Client: The target is a DUF6884 domain-containing protein from Deinococcus.

Target sequence: MTHRSQLEQKGDTVVLVGCVKQKLARAVPAEQLYTSALFRKRARFAQMFGREWLILSALHGVIDPQHTTAPYDMTLKDMKKPERQLWAERVFQQVMPHLPAGSRVILLAGAKYSEFLGPKLQQAGFVIENPLANCCGLGTQQNWLAQAVDQQDW

Starting minibinder: QSLFERMNAALAEIEEELDDEELELVEEAFDALLDGRDDEEALALWRRVMRRYYARHGRAGRRRRQ

Consultant: Every structure and binding outcome here is a computer prediction, not a measurement.

Client: What does E15A do in the binder's first helix?

Consultant: It is predicted to bind far more weakly. Glu15 rests against the target's Gly137 and hydrogen-bonds to the backbone of Leu138. Alanine has neither the reach nor a polar side chain, and the variant has no reliable placement on the target.

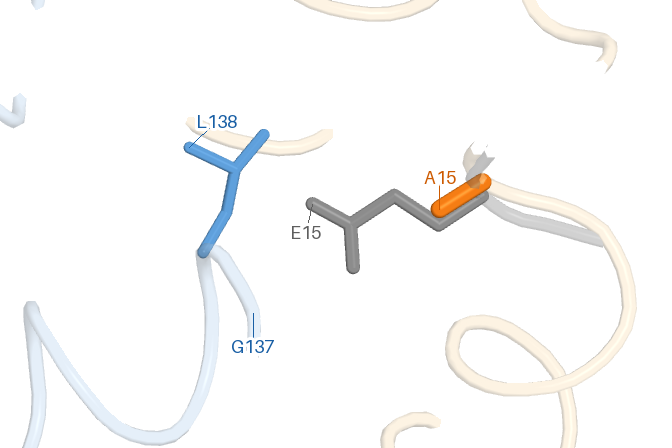
E15A overlaid on the parent's pose near Gly137 and Leu138, with the old side chain gray, the new one orange and target residues blue. Only one of the repeated predictions is pictured each time, with dashes for its possible hydrogen bonds; the text counts only contacts that most of the models share.

Client: And D31F, in the second helix?

Consultant: Computed binding goes down. Asp31 touches the target's Ala37 and forms salt bridges with Arg40 and Lys41. Phenylalanine lies against Ala37 and Lys41 but cannot pair with their neighborhood's positive charges. Elsewhere, the binder's Glu15 loses its hydrogen bond and Phe4 leaves the target's Asn143.

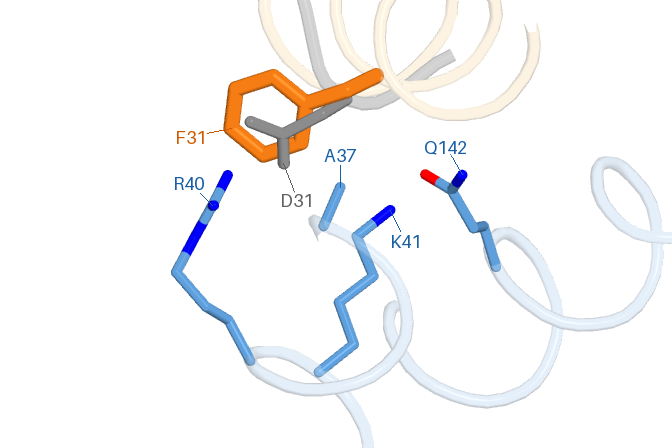
D31F with the target's Ala37, Arg40, Lys41 and Gln142.

Client: How does E15N fare?

Consultant: It ranks lower. Asparagine is polar but shorter than glutamate, and makes no lasting contact, probably because it cannot reach the target's Leu138 backbone. The binder's Asn8 gains a hydrogen bond to the target's Thr140, which does not make up the loss.

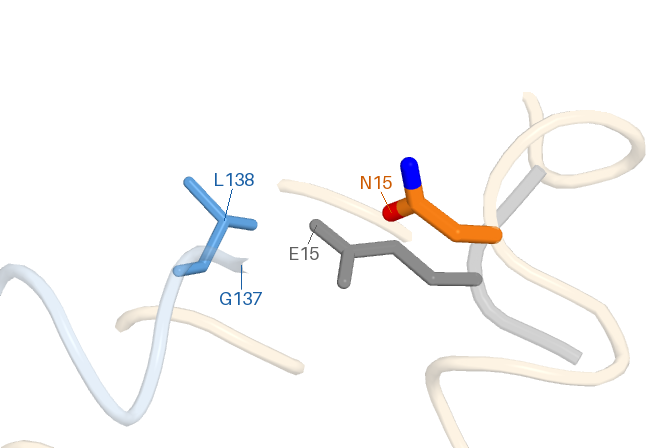
E15N beside the target's Gly137 and Leu138.

Client: What about D20E, in the second helix?

Consultant: Computed binding is about unchanged, so the parent stays. Asp20 forms salt bridges with the target's Lys21 and Lys77. The longer glutamate gives up Lys77 but pairs with Lys21 and lies against it, apparently an even trade.

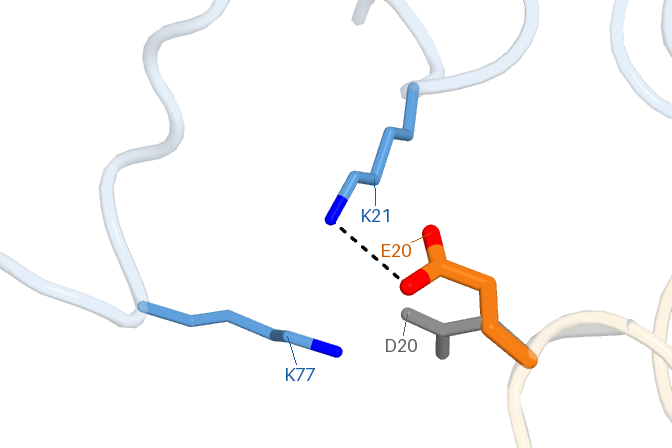
D20E with the target's Lys21 and Lys77.

Client: What happens with E15F?

Consultant: It is computed to be strongly unfavorable, and no dependable complex emerges. A phenyl ring offers bulk but cannot reproduce glutamate's hydrogen bond to the target's Leu138 backbone.

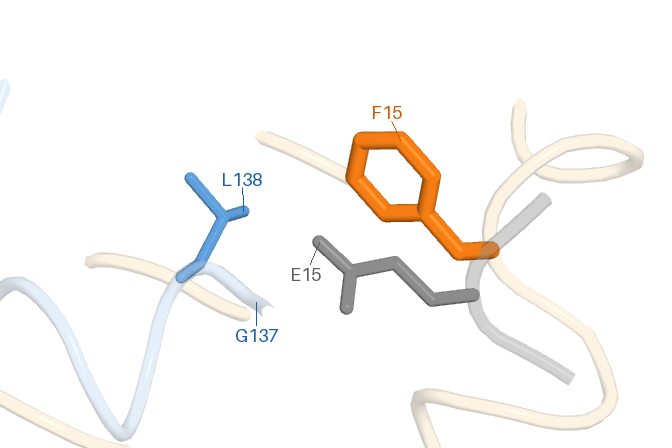
E15F near the target's Gly137 and Leu138.

Client: And N8Y, in the first helix?

Consultant: This variant is predicted to bind much worse. Asn8 only grazes the target's Gly139 and Thr140, yet tyrosine leaves the binder's position uncertain. There may be no room for a ring so near the target's backbone.

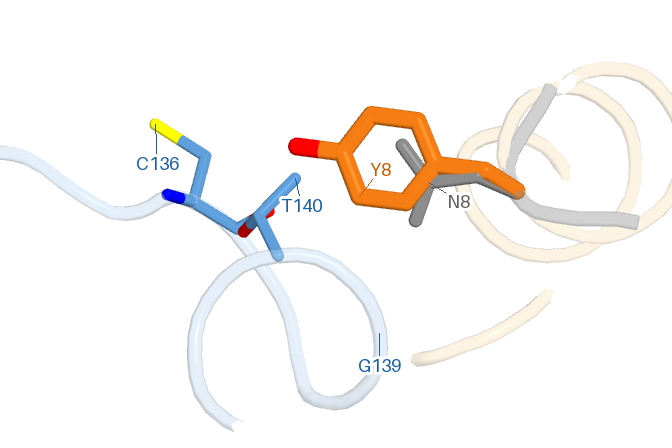
N8Y superimposed on the parent's pose, by the target's Cys136, Gly139 and Thr140.

Client: How does E15R compare with the parent?

Consultant: It is predicted to bind more weakly. Arginine is long, yet keeps no stable contact with the target. It donates hydrogen bonds where glutamate accepts them, which suggests that the target's Leu138 backbone wants an acceptor.

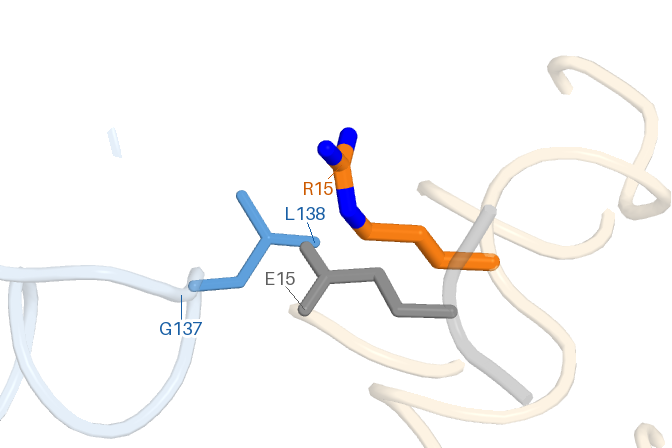
E15R alongside the target's Gly137 and Leu138.

Client: What does D31Y give?

Consultant: It ranks lower. Tyrosine still touches the target's Ala37, but the salt bridges to Arg40 and Lys41 disappear. As with phenylalanine, a neutral ring seems a poor substitute for an acid facing this basic patch.

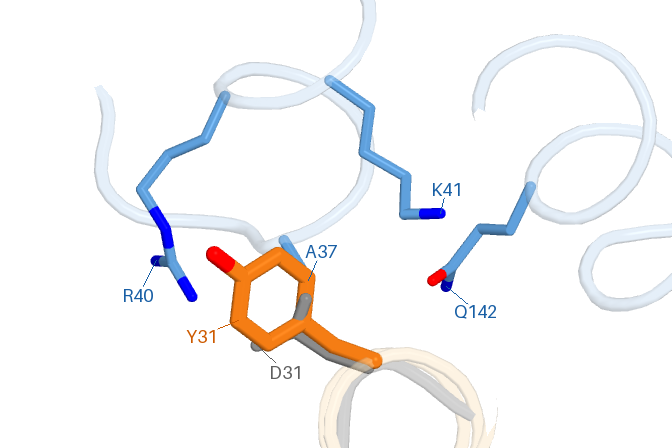
D31Y with the target's Ala37, Arg40, Lys41 and Gln142.

Client: What about A55E, in the third helix?

Consultant: It ranks about level, and is not kept. Neither alanine nor glutamate has a persistent contact with the target, so the added charge presumably has nothing to act on.

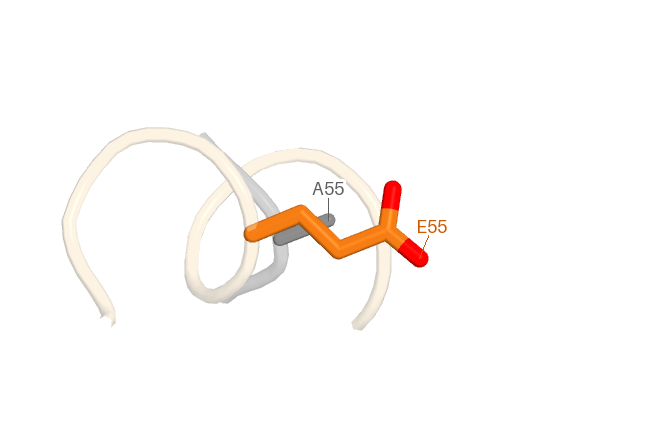
A55E, with no target residue near enough to show.

Client: And F4A, in the first helix?

Consultant: Computed binding falls sharply. Phe4 lies against the target's Gly139 and Asn143. Glycine has no side chain, so it exposes a stretch of backbone that a flat ring can cover. Alanine is probably too small for that, and the binder finds no convincing placement.

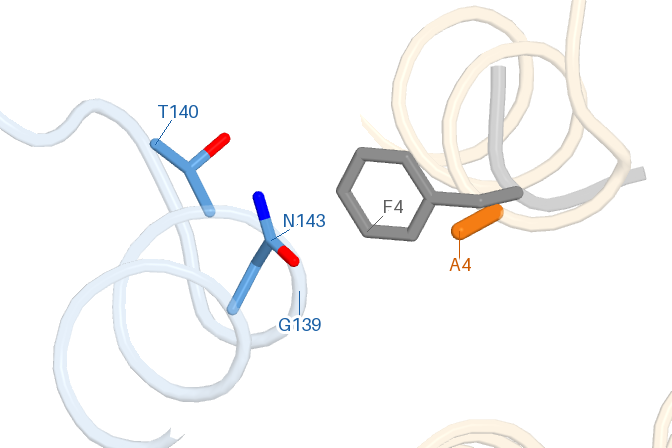
F4A by the target's Gly139, Thr140 and Asn143.

Client: How does F4L do?

Consultant: It too is predicted to bind far worse, with no trustworthy arrangement. Leucine is hydrophobic but branched, so the surface at the target's Gly139 seems to need the ring's size and flatness as well.

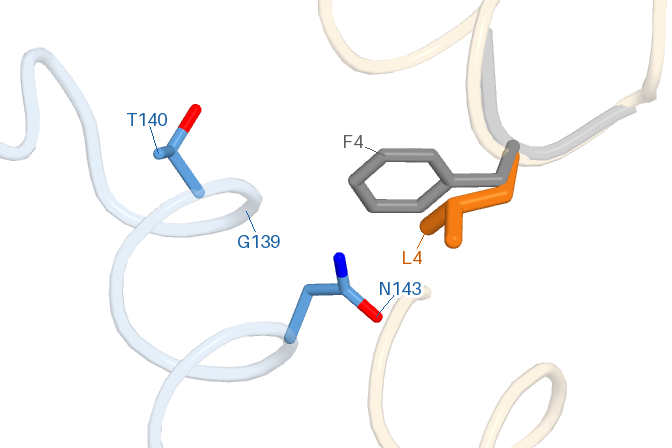
F4L by the target's Gly139, Thr140 and Asn143.

Client: What does E24D do in the second helix?

Consultant: Computed binding holds about steady, and the parent remains. Glu24 leans on the target's Gln22. Aspartate keeps that contact and adds a hydrogen bond to it, so an extra bond need not bring a gain.

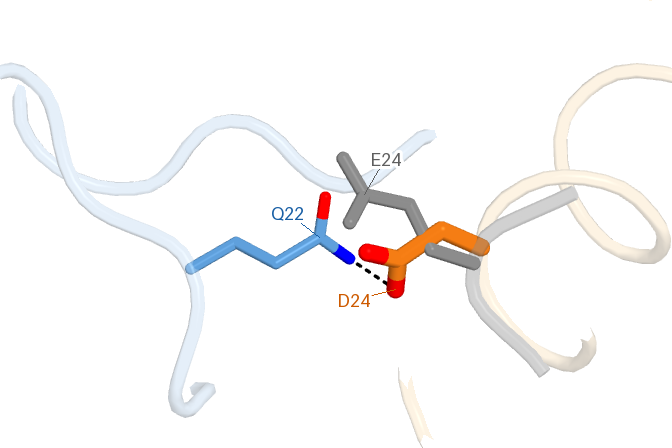
E24D next to the target's Gln22.

Client: And F30W, in the same helix?

Consultant: It ranks far lower. Phe30, like Phe4, sits against the target's Gly139. With tryptophan, the modelled complex becomes unreliable, perhaps because the larger ring system cannot fit such a close approach.

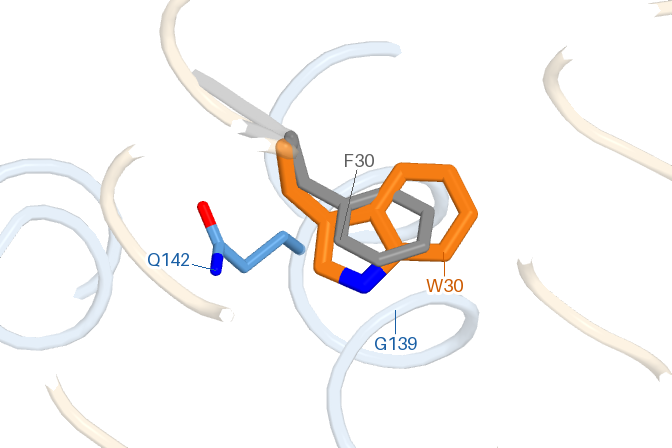
F30W near the target's Gly139 and Gln142.

Client: What comes of N8F?

Consultant: It is computed to be highly unfavorable. Asn8's light touch on the target's Gly139 and Thr140 gives way to an unresolved binding position. Phenylalanine fares like tyrosine, which points to ring bulk or the lost amide rather than tyrosine's hydroxyl.

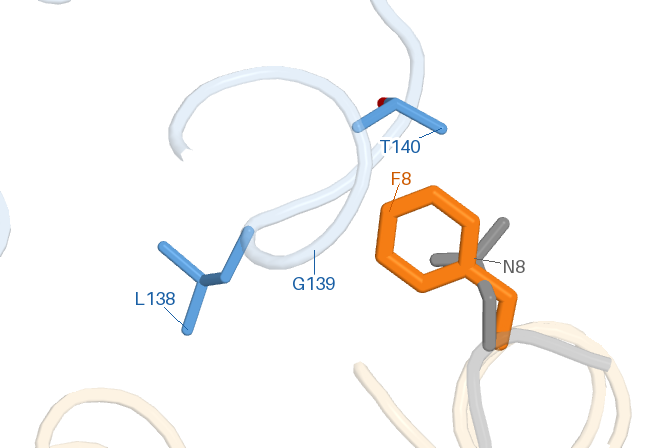
N8F placed on the parent's pose, near the target's Leu138, Gly139 and Thr140.

Client: How about V26A, in the second helix?

Consultant: It is predicted to bind more tightly, and becomes the parent. Valine and alanine both just brush the target's Leu138. The difference appears at the binder's Asn8, which now hydrogen-bonds to the backbone of the target's Cys136, Gly139 and Thr140. The smaller side chain may let the binder settle closer, though its own contacts do not explain the gain.

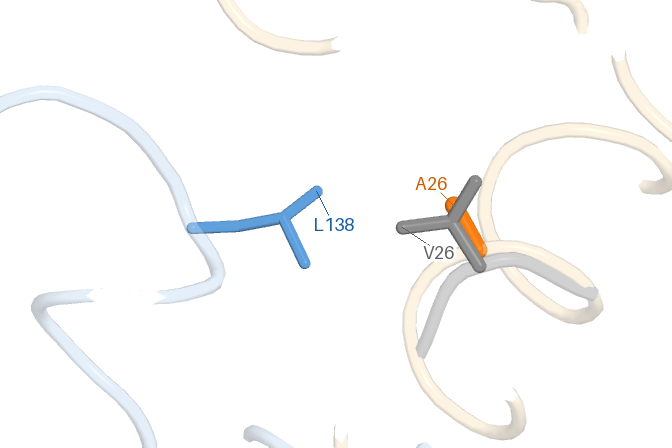
V26A beside the target's Leu138.

Client: On that parent, what does D35E do?

Consultant: It ranks much the same, so it is not carried forward. Asp35, in the second helix, pairs with the target's Lys41 in this parent, whereas glutamate holds no partner. Meanwhile, the binder's Asp20 regains the target's Lys77, and Glu24 picks up the target's Thr35 and Ser36, possibly offsetting the loss.

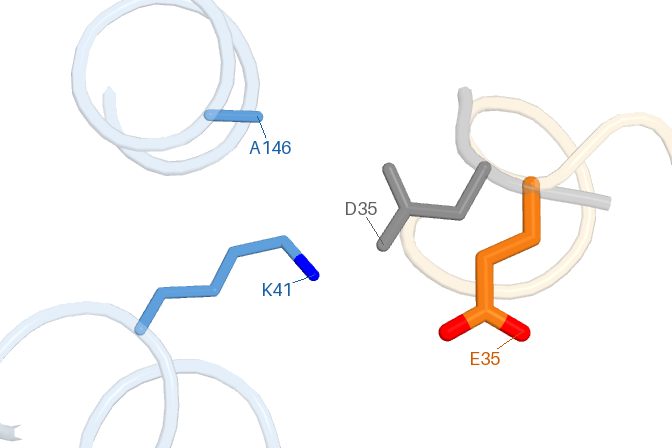
D35E with the target's Lys41 and Ala146.

Client: And D20V?

Consultant: Computed binding goes up, and this variant becomes the parent. Valine gives up Asp20's salt bridge to the target's Lys21 and nestles against Lys21 and Gln22, whose carbon chains can suit a nonpolar neighbor. The binder's Leu23 now touches Gln22, while Glu27 hydrogen-bonds to it and rests on the target's Gln142.

There are losses too: the binder's Phe4, Asp31 and Asp35 part from the target's Asn143, Ala37 and Lys41, respectively. The closer fit around Gln22 appears to outweigh them.

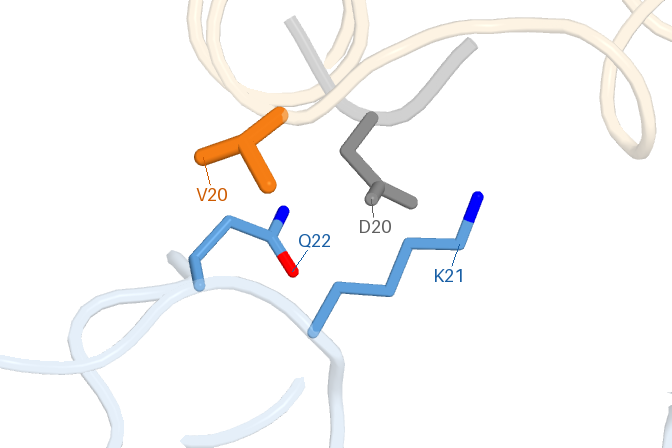
D20V against the target's Lys21 and Gln22.

Client: What about L23F, in the same helix?

Consultant: It is predicted to bind much more weakly. Leu23 rests on the target's Gln22, whereas phenylalanine lies against Leu138. The binder's Glu27 also gains contact with Leu138, and Phe4 and Asp31 recover the target's Asn143 and Ala37.

However, Glu27 loses its hydrogen bond to the Ala37 backbone and its packing against the target's Gln142, and Asp31 loses its hydrogen bond to Gln142. The ring probably shifts the helix enough to strain this polar network.

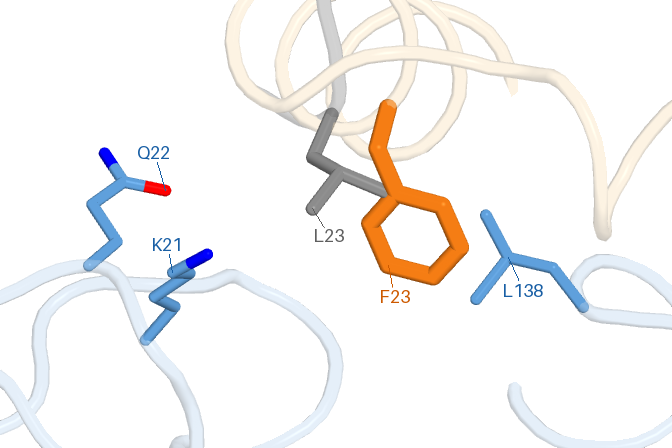
L23F among the target's Lys21, Gln22 and Leu138.

Client: Which design is best overall?

Consultant: The one carrying V26A and D20V. It ranks far higher than the start, and its interface is predicted with confidence.

Final sequence: QSLFERMNAALAEIEEELDVEELELAEEAFDALLDGRDDEEALALWRRVMRRYYARHGRAGRRRRQ

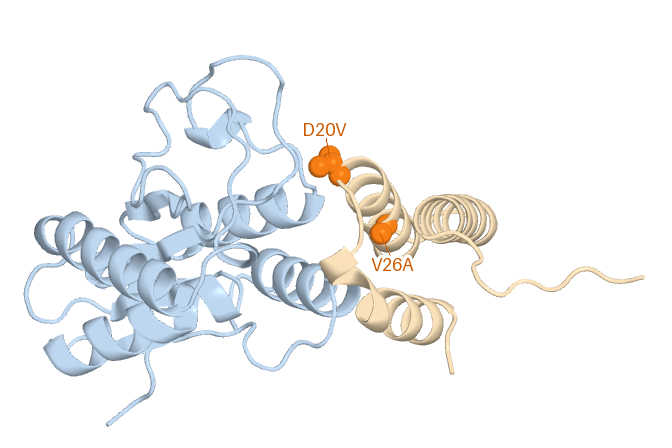
The whole final complex, with the target pale blue, the binder pale orange and the side chains that differ from the start as orange spheres.

Client: What does this target want from a binder?

Consultant: The predictions favor a close fit along the target's Cys136 to Thr140, where much of the contact is with backbone. On the binder, that means phenylalanine at positions 4 and 30 over Gly139, a compact amide at 8, and glutamate at 15 to reach Leu138. Alanine is preferred to valine at 26.

Facing the target's Lys21 and Gln22, they favor valine at binder position 20 and leucine at 23. Facing Lys41, they favor aspartate at 31. The binder's Glu27 hydrogen-bonds to the target's Gln22, Ser36, Ala37, Leu38 and Gln142, and its Leu34 rests on Gln142 and Asn143. Both look worth keeping, though no variant tests them.

The predictions argue against aromatic rings at binder positions 8, 15, 23 and 31, smaller side chains at 4, tryptophan at 30, and shortening Glu15 or reversing its charge. Swapping one acid for the other at 20, 24 or 35, or adding one at 55, makes little computed difference.